# Nanobody replacements against a bacterial nucleotidyltransferase domain-containing protein

The target was a bacterial nucleotidyltransferase domain-containing protein, or possibly one domain of it. Its site combined a largely hydrophobic helical face with neighbouring strands and charged loop residues.

Target sequence: MERLLVQKGGFPSEIRGDIEKIESILIRYGAAKVILYGSLARGDYRADSDIDVCYEGIPDENYFRTVAECLMETQRRVSILDFKSIKGYFKQRILREGKLLYELK

Starting nanobody: QVQLQESGGGLVQPGGSLRLSCAASGFTFSDYYMSWVRQAPGKGLEVVSDINYNGSYTYYADSVRGRFTISRDNAKNTLYLQMNSLKPEDTAVYYCAKLGRDDGRGQSLYRGPGTQVTVSS

In silico complex, binder last:
């Protein structure tokens, strides 16, 4: 993928910490890719912005635990989506603006 | 308006059994994974068990596997947790839970007021 890994050090420490927790949880549940999108990926975020991520590779049976754990372990609102369930213009926007956080090689 | 109402908790001796129920309304129950989560005194939330849309897949935390059975009745909009061989460490408030989205603001964990399960030794 031509996208560069997101430099998490460029975010304030609270936001960076929450991103790192979410990434770790997604990897533990089987993610092959983790992609940041929304305001954090665009760079127009605010201190209270949601964390918007999507993933590939997590089995459907892990869905509830994956999202619930992310919600329980972070201080801010999150959106955790399986990329295969994303369609239409929303999918095109993520493909355009998304930033790769993790990819299994 | 999403509503989840748990029932069936109580005081029980170690080795006993309880059956929890959760009546759901305000959403299309069969479209959602459902879960039982619990909170023991002084502890955070723990996912106890999950069930998918039609019950073909279930998950159990290691601490309850083989003792608890999750099930759902989509015709009655009801989630169940059969708890057998109860131990003092199962003492907690048990919540019926679903995931949902607040109007474009990310995801939230929706739960009812909970039902107390106390296993005294």
């Amino acid at each position: 993928m031509e996208r560069l890994l997101v430099q998490k050090g460029g975010f304030p420490s609270e936001i960076r910490g929450d991103i790192e927790k979410i990434e770790s949880i997604l990897i533990r549940y089987g993610a092959a890719k983790v992609i940041l999108y929304g305001s954090l990926a665009r760079g127009d975020y605010r201190a209270d912005s949601d964390i918007d991520v999507c993933y590939e590779g997590i089995p459907d049976e892990n869905y509830f635990r994956t999202v619930a754990e992310c919600l329980m372990e972070t201080q801010r609102r999150v959106s955790i989506l399986d990329f295969k369930s994303i369609k239409g213009y929303f999918k095109q926007r993520i493909l355009r603006e998304g930033k790769l956080l993790y990819e299994l090689k | 308006q999403v509503q989840l109402q748990e029932s069936g908790g109580g005081l029980v001796q170690p080795g006993g059994s309880l059956r929890l129920s959760c009546a759901a309304s305000g959403f299309t129950f069969s479209d959602y994974y459902m879960s039982w989560v619990r909170q023991a005194p002084g502890k955070g939330l723990e996912v106890v068990s999950d069930i998918n849309y039609n019950g073909s897949y279930t998950y159990y935390a290691d601490s309850v596997r083989g003792r608890f059975t999750i099930s759902r009745d989509n015709a009655k909009n009801t989630l169940y947790l059969q708890m057998n061989s109860l131990k003092p460490e199962d003492t907690a408030v048990y919540y019926c839970a679903k995931l949902g989205r607040d109007d474009g603001r990310g995801q939230s964990l929706y739960r009812g007021p909970g039902t107390q399960v106390t296993v005294s030794s």

Numbering ran sequentially along each chain, not by an antibody scheme. All structures and effects on binding were computed predictions, not measurements.

Initially, binder Y33, S35, D50, L99 and L109 surrounded target F64, and binder D50 formed a salt bridge with target R65. The binder's CDR3 loop also ran alongside target R77 to I80. Each trial was compared with the template, the best design so far, and only improvements were carried forward.

## Trial 1: G to I at position 106

This variant's predicted affinity increased, and it became the template. In CDR3, glycine had only grazed the target, whereas isoleucine packed against target D50, R77 and V78, probably filling unused space. Binder R105 left target R77 for a salt bridge with D52 and a backbone hydrogen bond to S79, while binder R101 gained a hydrogen bond to the target's I80 backbone.

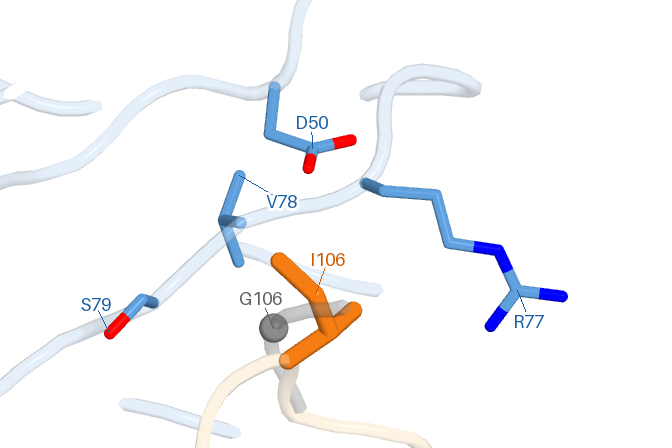
G to I at position 106, with the old residue gray, the new orange, and target D50, R77, V78 and S79 blue. In every panel, a dashed line is a polar contact in that particular model; the text goes by what most predictions agree on, which may be fewer bonds.

## Trial 2: Y to I at position 33, R to G at 105, Q to N at 107

With these replacements, the template was outperformed in the prediction, and all three were kept. In CDR1, I33 still touched target F64. Binder G105 gave up salt bridges to target D50 and D52 but retained the backbone bond to S79. The shorter N107 preserved packing against target V67 and L71 and hydrogen bonds to the V78 and I80 backbones. The contacts did not clearly explain the gain.

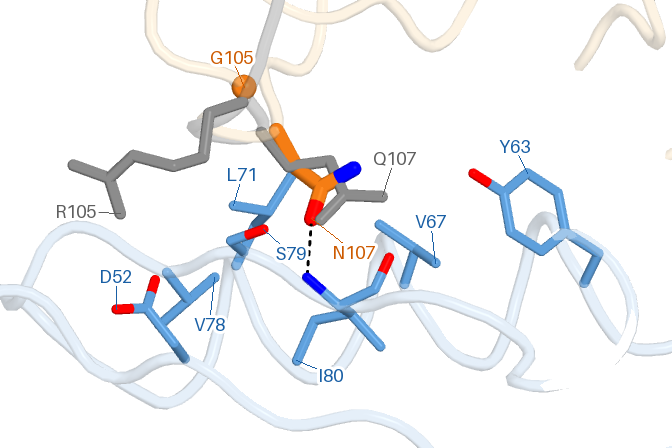
Q to N at position 107 and R to G at 105, near target D52, V67 and I80.

## Trial 3: R to S at position 101, N to Y at 107

Swapping in this pair left a far weaker predicted binder, with no reliable placement. Binder R101 had hydrogen-bonded to target S79 and I80 and lain against L81. Serine may have fallen short, or tyrosine crowded the space asparagine had occupied.

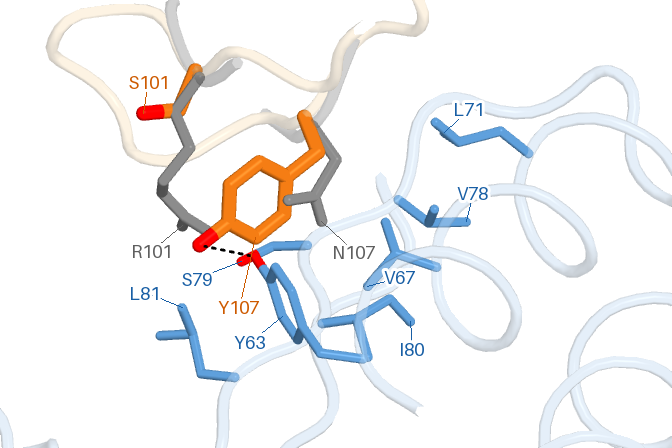
N to Y at position 107 and R to S at 101, near target V67, I80 and L81.

## Trial 4: I to T at position 106, N to V at 107

Predicted binding deteriorated sharply. Binder T106 hydrogen-bonded to target D50 but lost the packing against V78. Binder V107 touched target V67, L71 and V78 but lost the bond to the I80 backbone, suggesting that hydrophobic contact might not substitute for an amide.

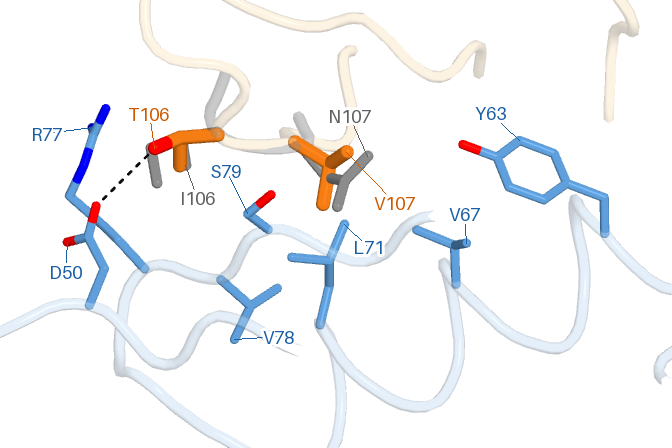
N to V at position 107 and I to T at 106, near target D50, L71 and V78.

## Trial 5: R to G at position 101, G to E at 105, N to V at 107

This variant's computed affinity fell far below the template's, and its position was uncertain. Both side chains that had bonded to the target's I80 backbone were gone, and glutamate may have been repelled by target D50 and D52.

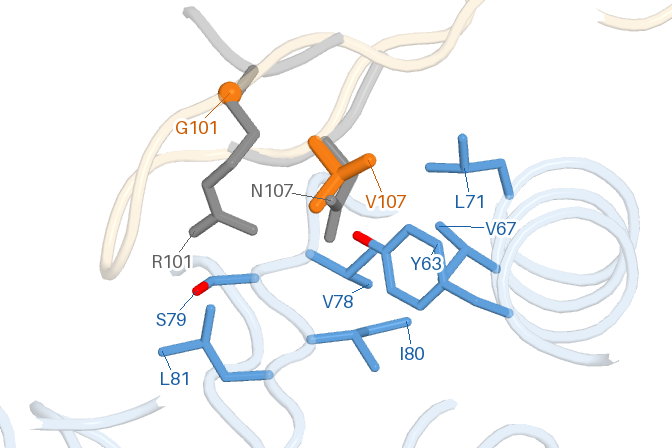
N to V at position 107 and R to G at 101, near target V78, S79 and I80.

## Trial 6: L to W at position 99, G to L at 105

Against this pair, the template remained much the better predicted binder. No dependable complex emerged. Binder L99 had nestled among target Y63, F64 and V67, where tryptophan may have been too large; leucine at 105 could also have restricted the loop.

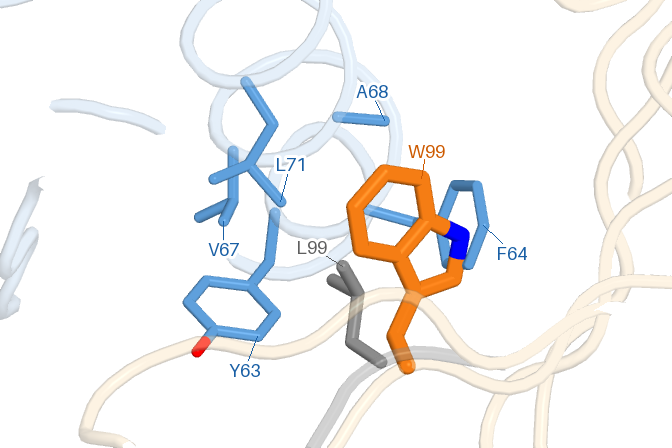
L to W at position 99, overlaid on the template's pose near target Y63, F64 and V67.

## Trial 7: R to H at position 101, I to G at 106, N to Q at 107

Swapping these in gave a much weaker modelled binder. Binder H101 made no lasting contact, G106 only brushed target R77 and V78, and binder G105 lost its bond to target S79. Those losses probably mattered, since Q107 kept asparagine's contacts and added a hydrogen bond to target Y63.

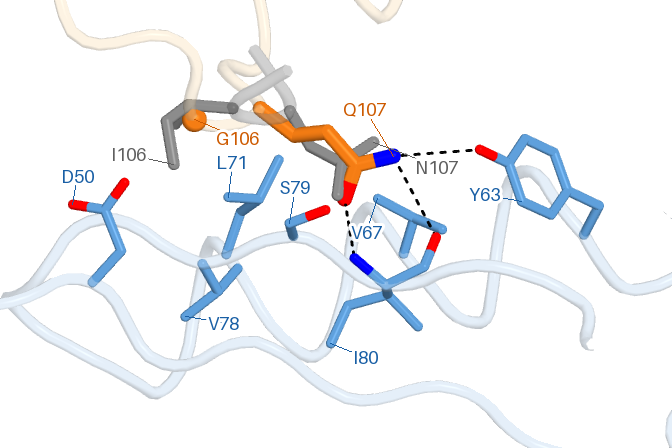
N to Q at position 107 and I to G at 106, near target Y63, V78 and I80.

## Trial 8: N to D at position 107, L to V at 109

Computed binding worsened greatly, leaving the arrangement unresolved. Aspartate lacked asparagine's side-chain hydrogen-bond donor and may have brought charge against hydrophobic target V67 and L71. Valine may also have shortened the binder's reach to target F64.

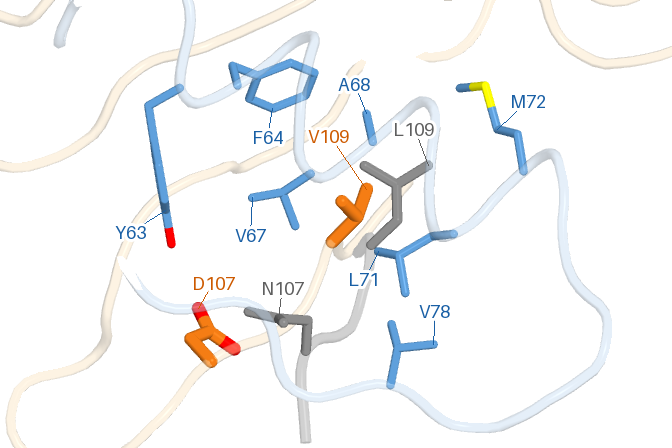
N to D at position 107 and L to V at 109, overlaid on the template's pose near target F64 and L71.

## Trial 9: D to W at position 50, N to F at 107, S to Y at 108

This variant's predicted affinity dropped steeply, with no trustworthy docking. Losing binder D50 in CDR2 removed the charge partner of target R65. Binder S108 had only skimmed target L71, but three new aromatic side chains may have overfilled the interface.

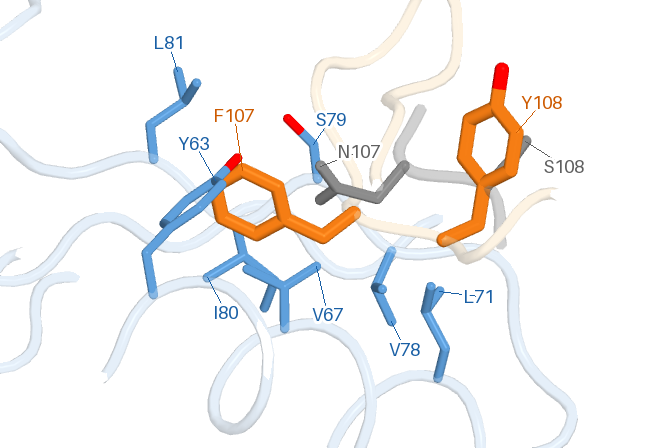
N to F at position 107 and S to Y at 108, overlaid on the template's pose near target L71 and V78.

## Trial 10: D to A at position 50, R to V at 101, N to Q at 107

The template was predicted to bind far better than this variant, which could not be placed reliably. Glutamine had fitted at 107 earlier, so losing the binder's polar partners for target R65 and S79 was a plausible cause.

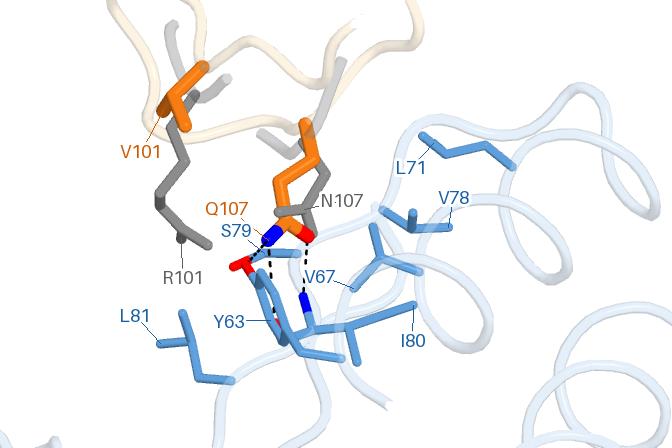
N to Q at position 107 and R to V at 101, near target S79, I80 and L81.

## Trial 11: L to E at position 99, G to Q at 105, N to M at 107

Introducing these left a far weaker predicted binder of uncertain orientation. Glutamate probably suited the hydrophobic patch of target Y63, F64 and V67 poorly, and methionine offered no amide for the target's I80 backbone.

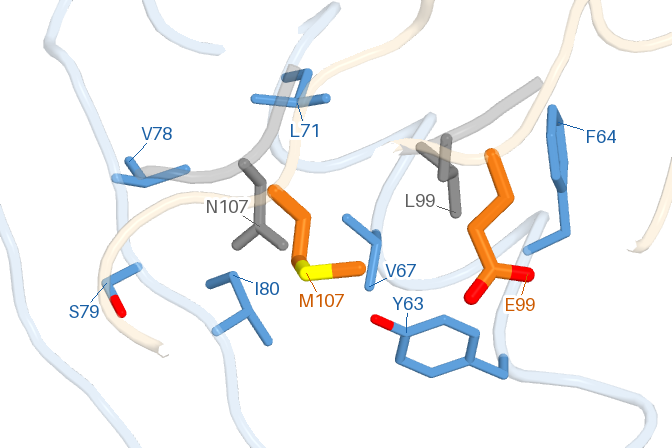
N to M at position 107 and L to E at 99, overlaid on the template's pose near target F64 and V67.

## Trial 12: D to N at position 50, R to K at 101, N to S at 107

Modelled binding deteriorated severely, without a convincing complex. Though conservative, the replacements neutralised the partner of target R65 and altered both side chains bonding to target I80, suggesting that polarity alone was insufficient.

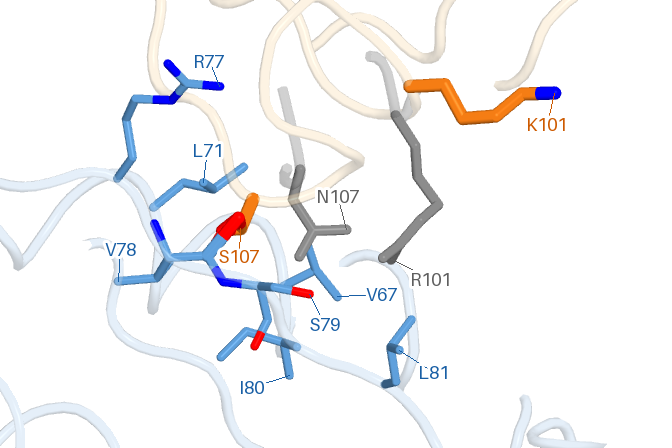
N to S at position 107 and R to K at 101, near target V78, S79 and I80.

## Trial 13: I to V at position 106, L to N at 109

This variant's expected affinity decreased greatly, and its contacts could not be assigned. Valine may have covered less of target D50, R77 and V78, while asparagine removed a hydrophobic neighbour of target F64.

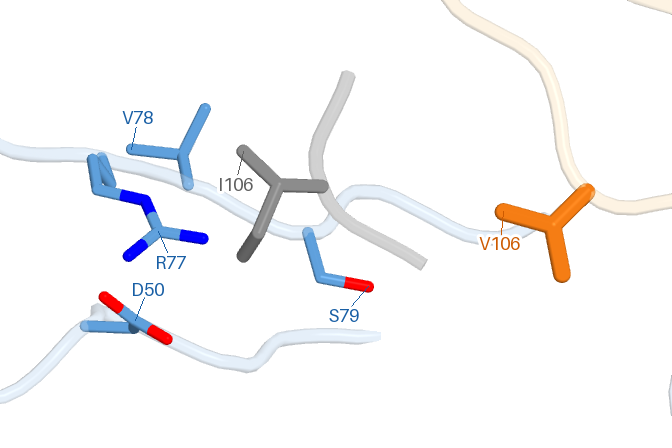
I to V at position 106, overlaid on the template's pose near target D50, R77 and V78.

## Trial 14: I to P at position 33, R to L at 101

With this pair, the template was outperformed in predicted binding, and the variant replaced it. Binder P33 scarcely reached target F64. Binder L101 rested against target L81 without arginine's hydrogen bonds, and binder D102 lost its salt bridge to target R77. Leucine may have suited its hydrophobic neighbour, but these mostly reduced contacts did not explain the gain.

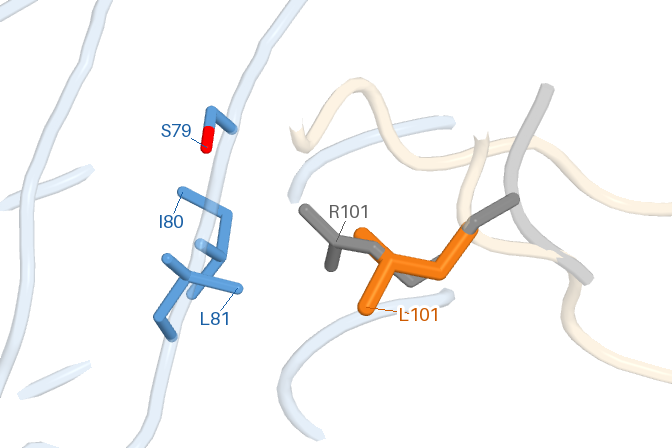
R to L at position 101, near target S79, I80 and L81.

## Trial 15: N to I at position 107

Swapping in isoleucine left a far weaker predicted binder than the new template, with no settled placement. This replacement isolated position 107. Asparagine had packed against target V67, L71 and I80 while bonding to the V78 and I80 backbones, a combination that a branched, nonpolar residue probably could not reproduce.

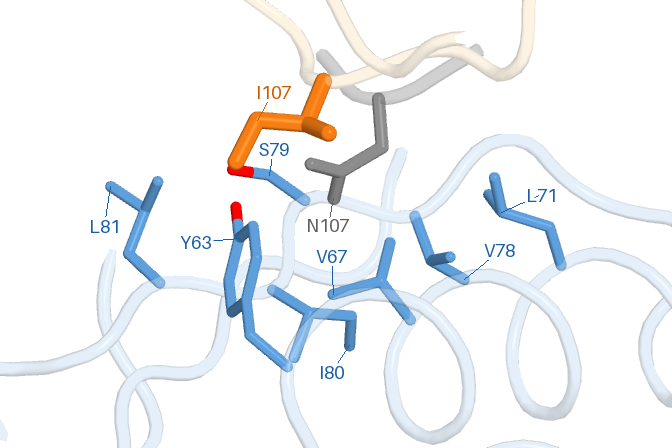
N to I at position 107, near target V67, L71, V78 and I80.

## Trial 16: A to R at position 97

Predicted binding declined steeply, and no reliable structure resulted. At the base of CDR3, binder A97 had lightly touched target F64. There was probably little room there for a long, charged side chain.

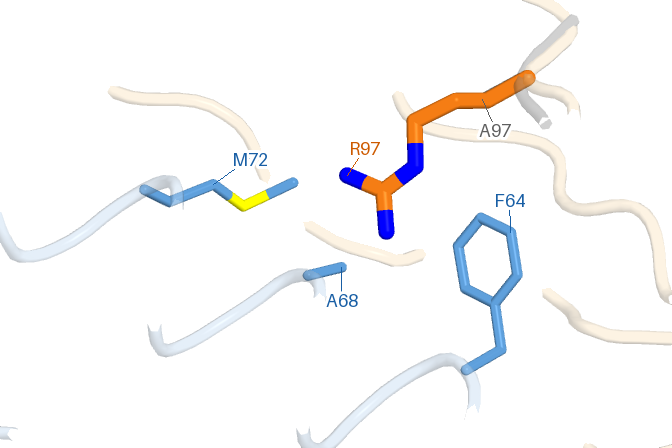
A to R at position 97, overlaid on the template's pose near target F64, A68 and M72.

## Trial 17: G to L at position 104, I to E at 106

This variant's computed affinity was far lower, and its docking doubtful. Glutamate may have been repelled by target D50, where isoleucine had packed. Binder G104 had only grazed target F90, but its flexibility may have mattered.

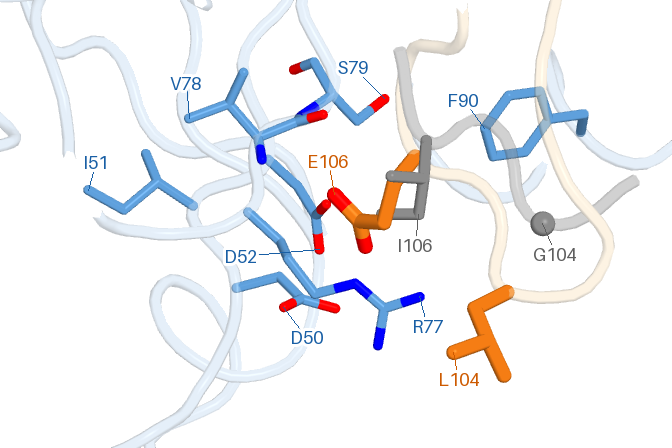
I to E at position 106 and G to L at 104, near target D50, R77 and F90.

## Trial 18: K to Y at position 98, G to M at 105, N to L at 107

The template stayed by far the better predicted binder, and the variant found no clear fit. Binder K98 had hardly contacted target F64. Losing the amide at 107 was a plausible cause, though the other replacements could have distorted CDR3.

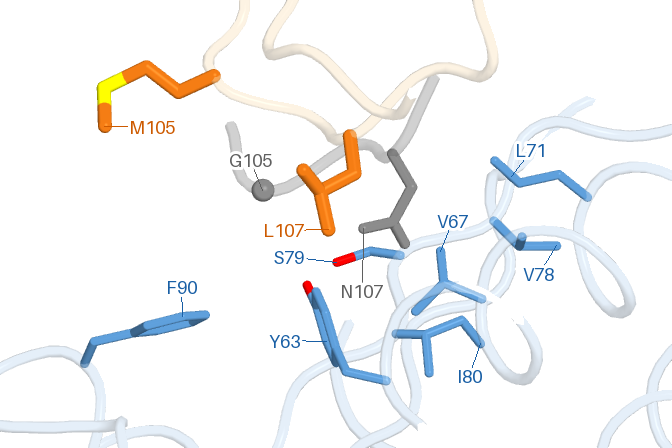
N to L at position 107 and G to M at 105, near target V67, S79 and I80.

## Trial 19: S to W at position 35, L to V at 109

Introducing this pair left a much weaker modelled binder, with uncertain contacts. Binder S35 and L109 had both pressed against target F64, so tryptophan may have crowded that ring while valine drew away from it.

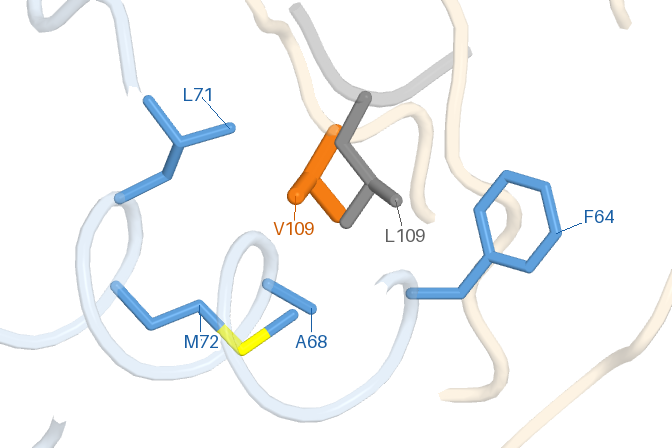
L to V at position 109, near target F64, A68, L71 and M72.

## The overall best design

The best design came from trial 14 and was predicted to bind far better than the start. It carried P33, L101, G105, I106 and N107.

Final sequence: QVQLQESGGGLVQPGGSLRLSCAASGFTFSDYPMSWVRQAPGKGLEVVSDINYNGSYTYYADSVRGRFTISRDNAKNTLYLQMNSLKPEDTAVYYCAKLGLDDGGINSLYRGPGTQVTVSS

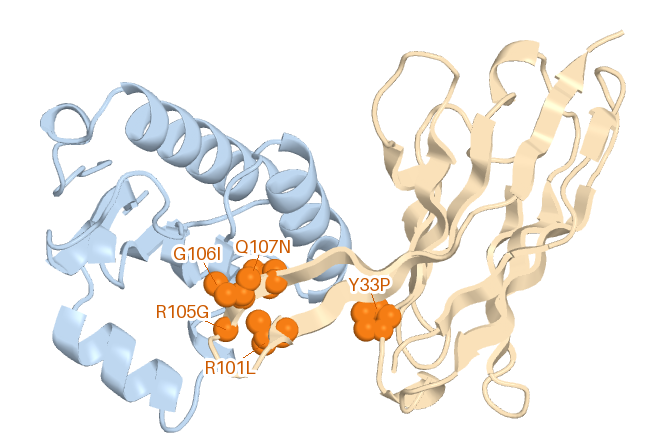
The final complex, with the target pale blue, the binder pale orange and side chains differing from the start as orange spheres.

## What the target wanted from a binder

Along the target's V78 to L81 strand, the predictions favored a small amide at binder 107 that could both pack and hydrogen-bond to the backbone. Every variant that replaced N107 fared far worse, though only isoleucine was tested alone. They also favored isoleucine at binder 106, against target D50 and R77. G105, L101 and P33 succeeded only in combinations, so their individual contributions remained unknown.

On the helical face, the favored binder kept hydrophobic L99 and L109 and small S35 and A97 around target F64, with acidic binder D50 opposite target R65. Binder V37 and L45 covered target M72, and binder V47, Y57 and Y59 met target E61 or R65, but none of these was varied.

The predictions argued against a nonpolar side chain at binder 107 and a large, charged one at 97. Less directly, combined replacements argued against extra bulk or polarity around target F64, acids near target D50 and D52, and removing the salt bridge to target R65.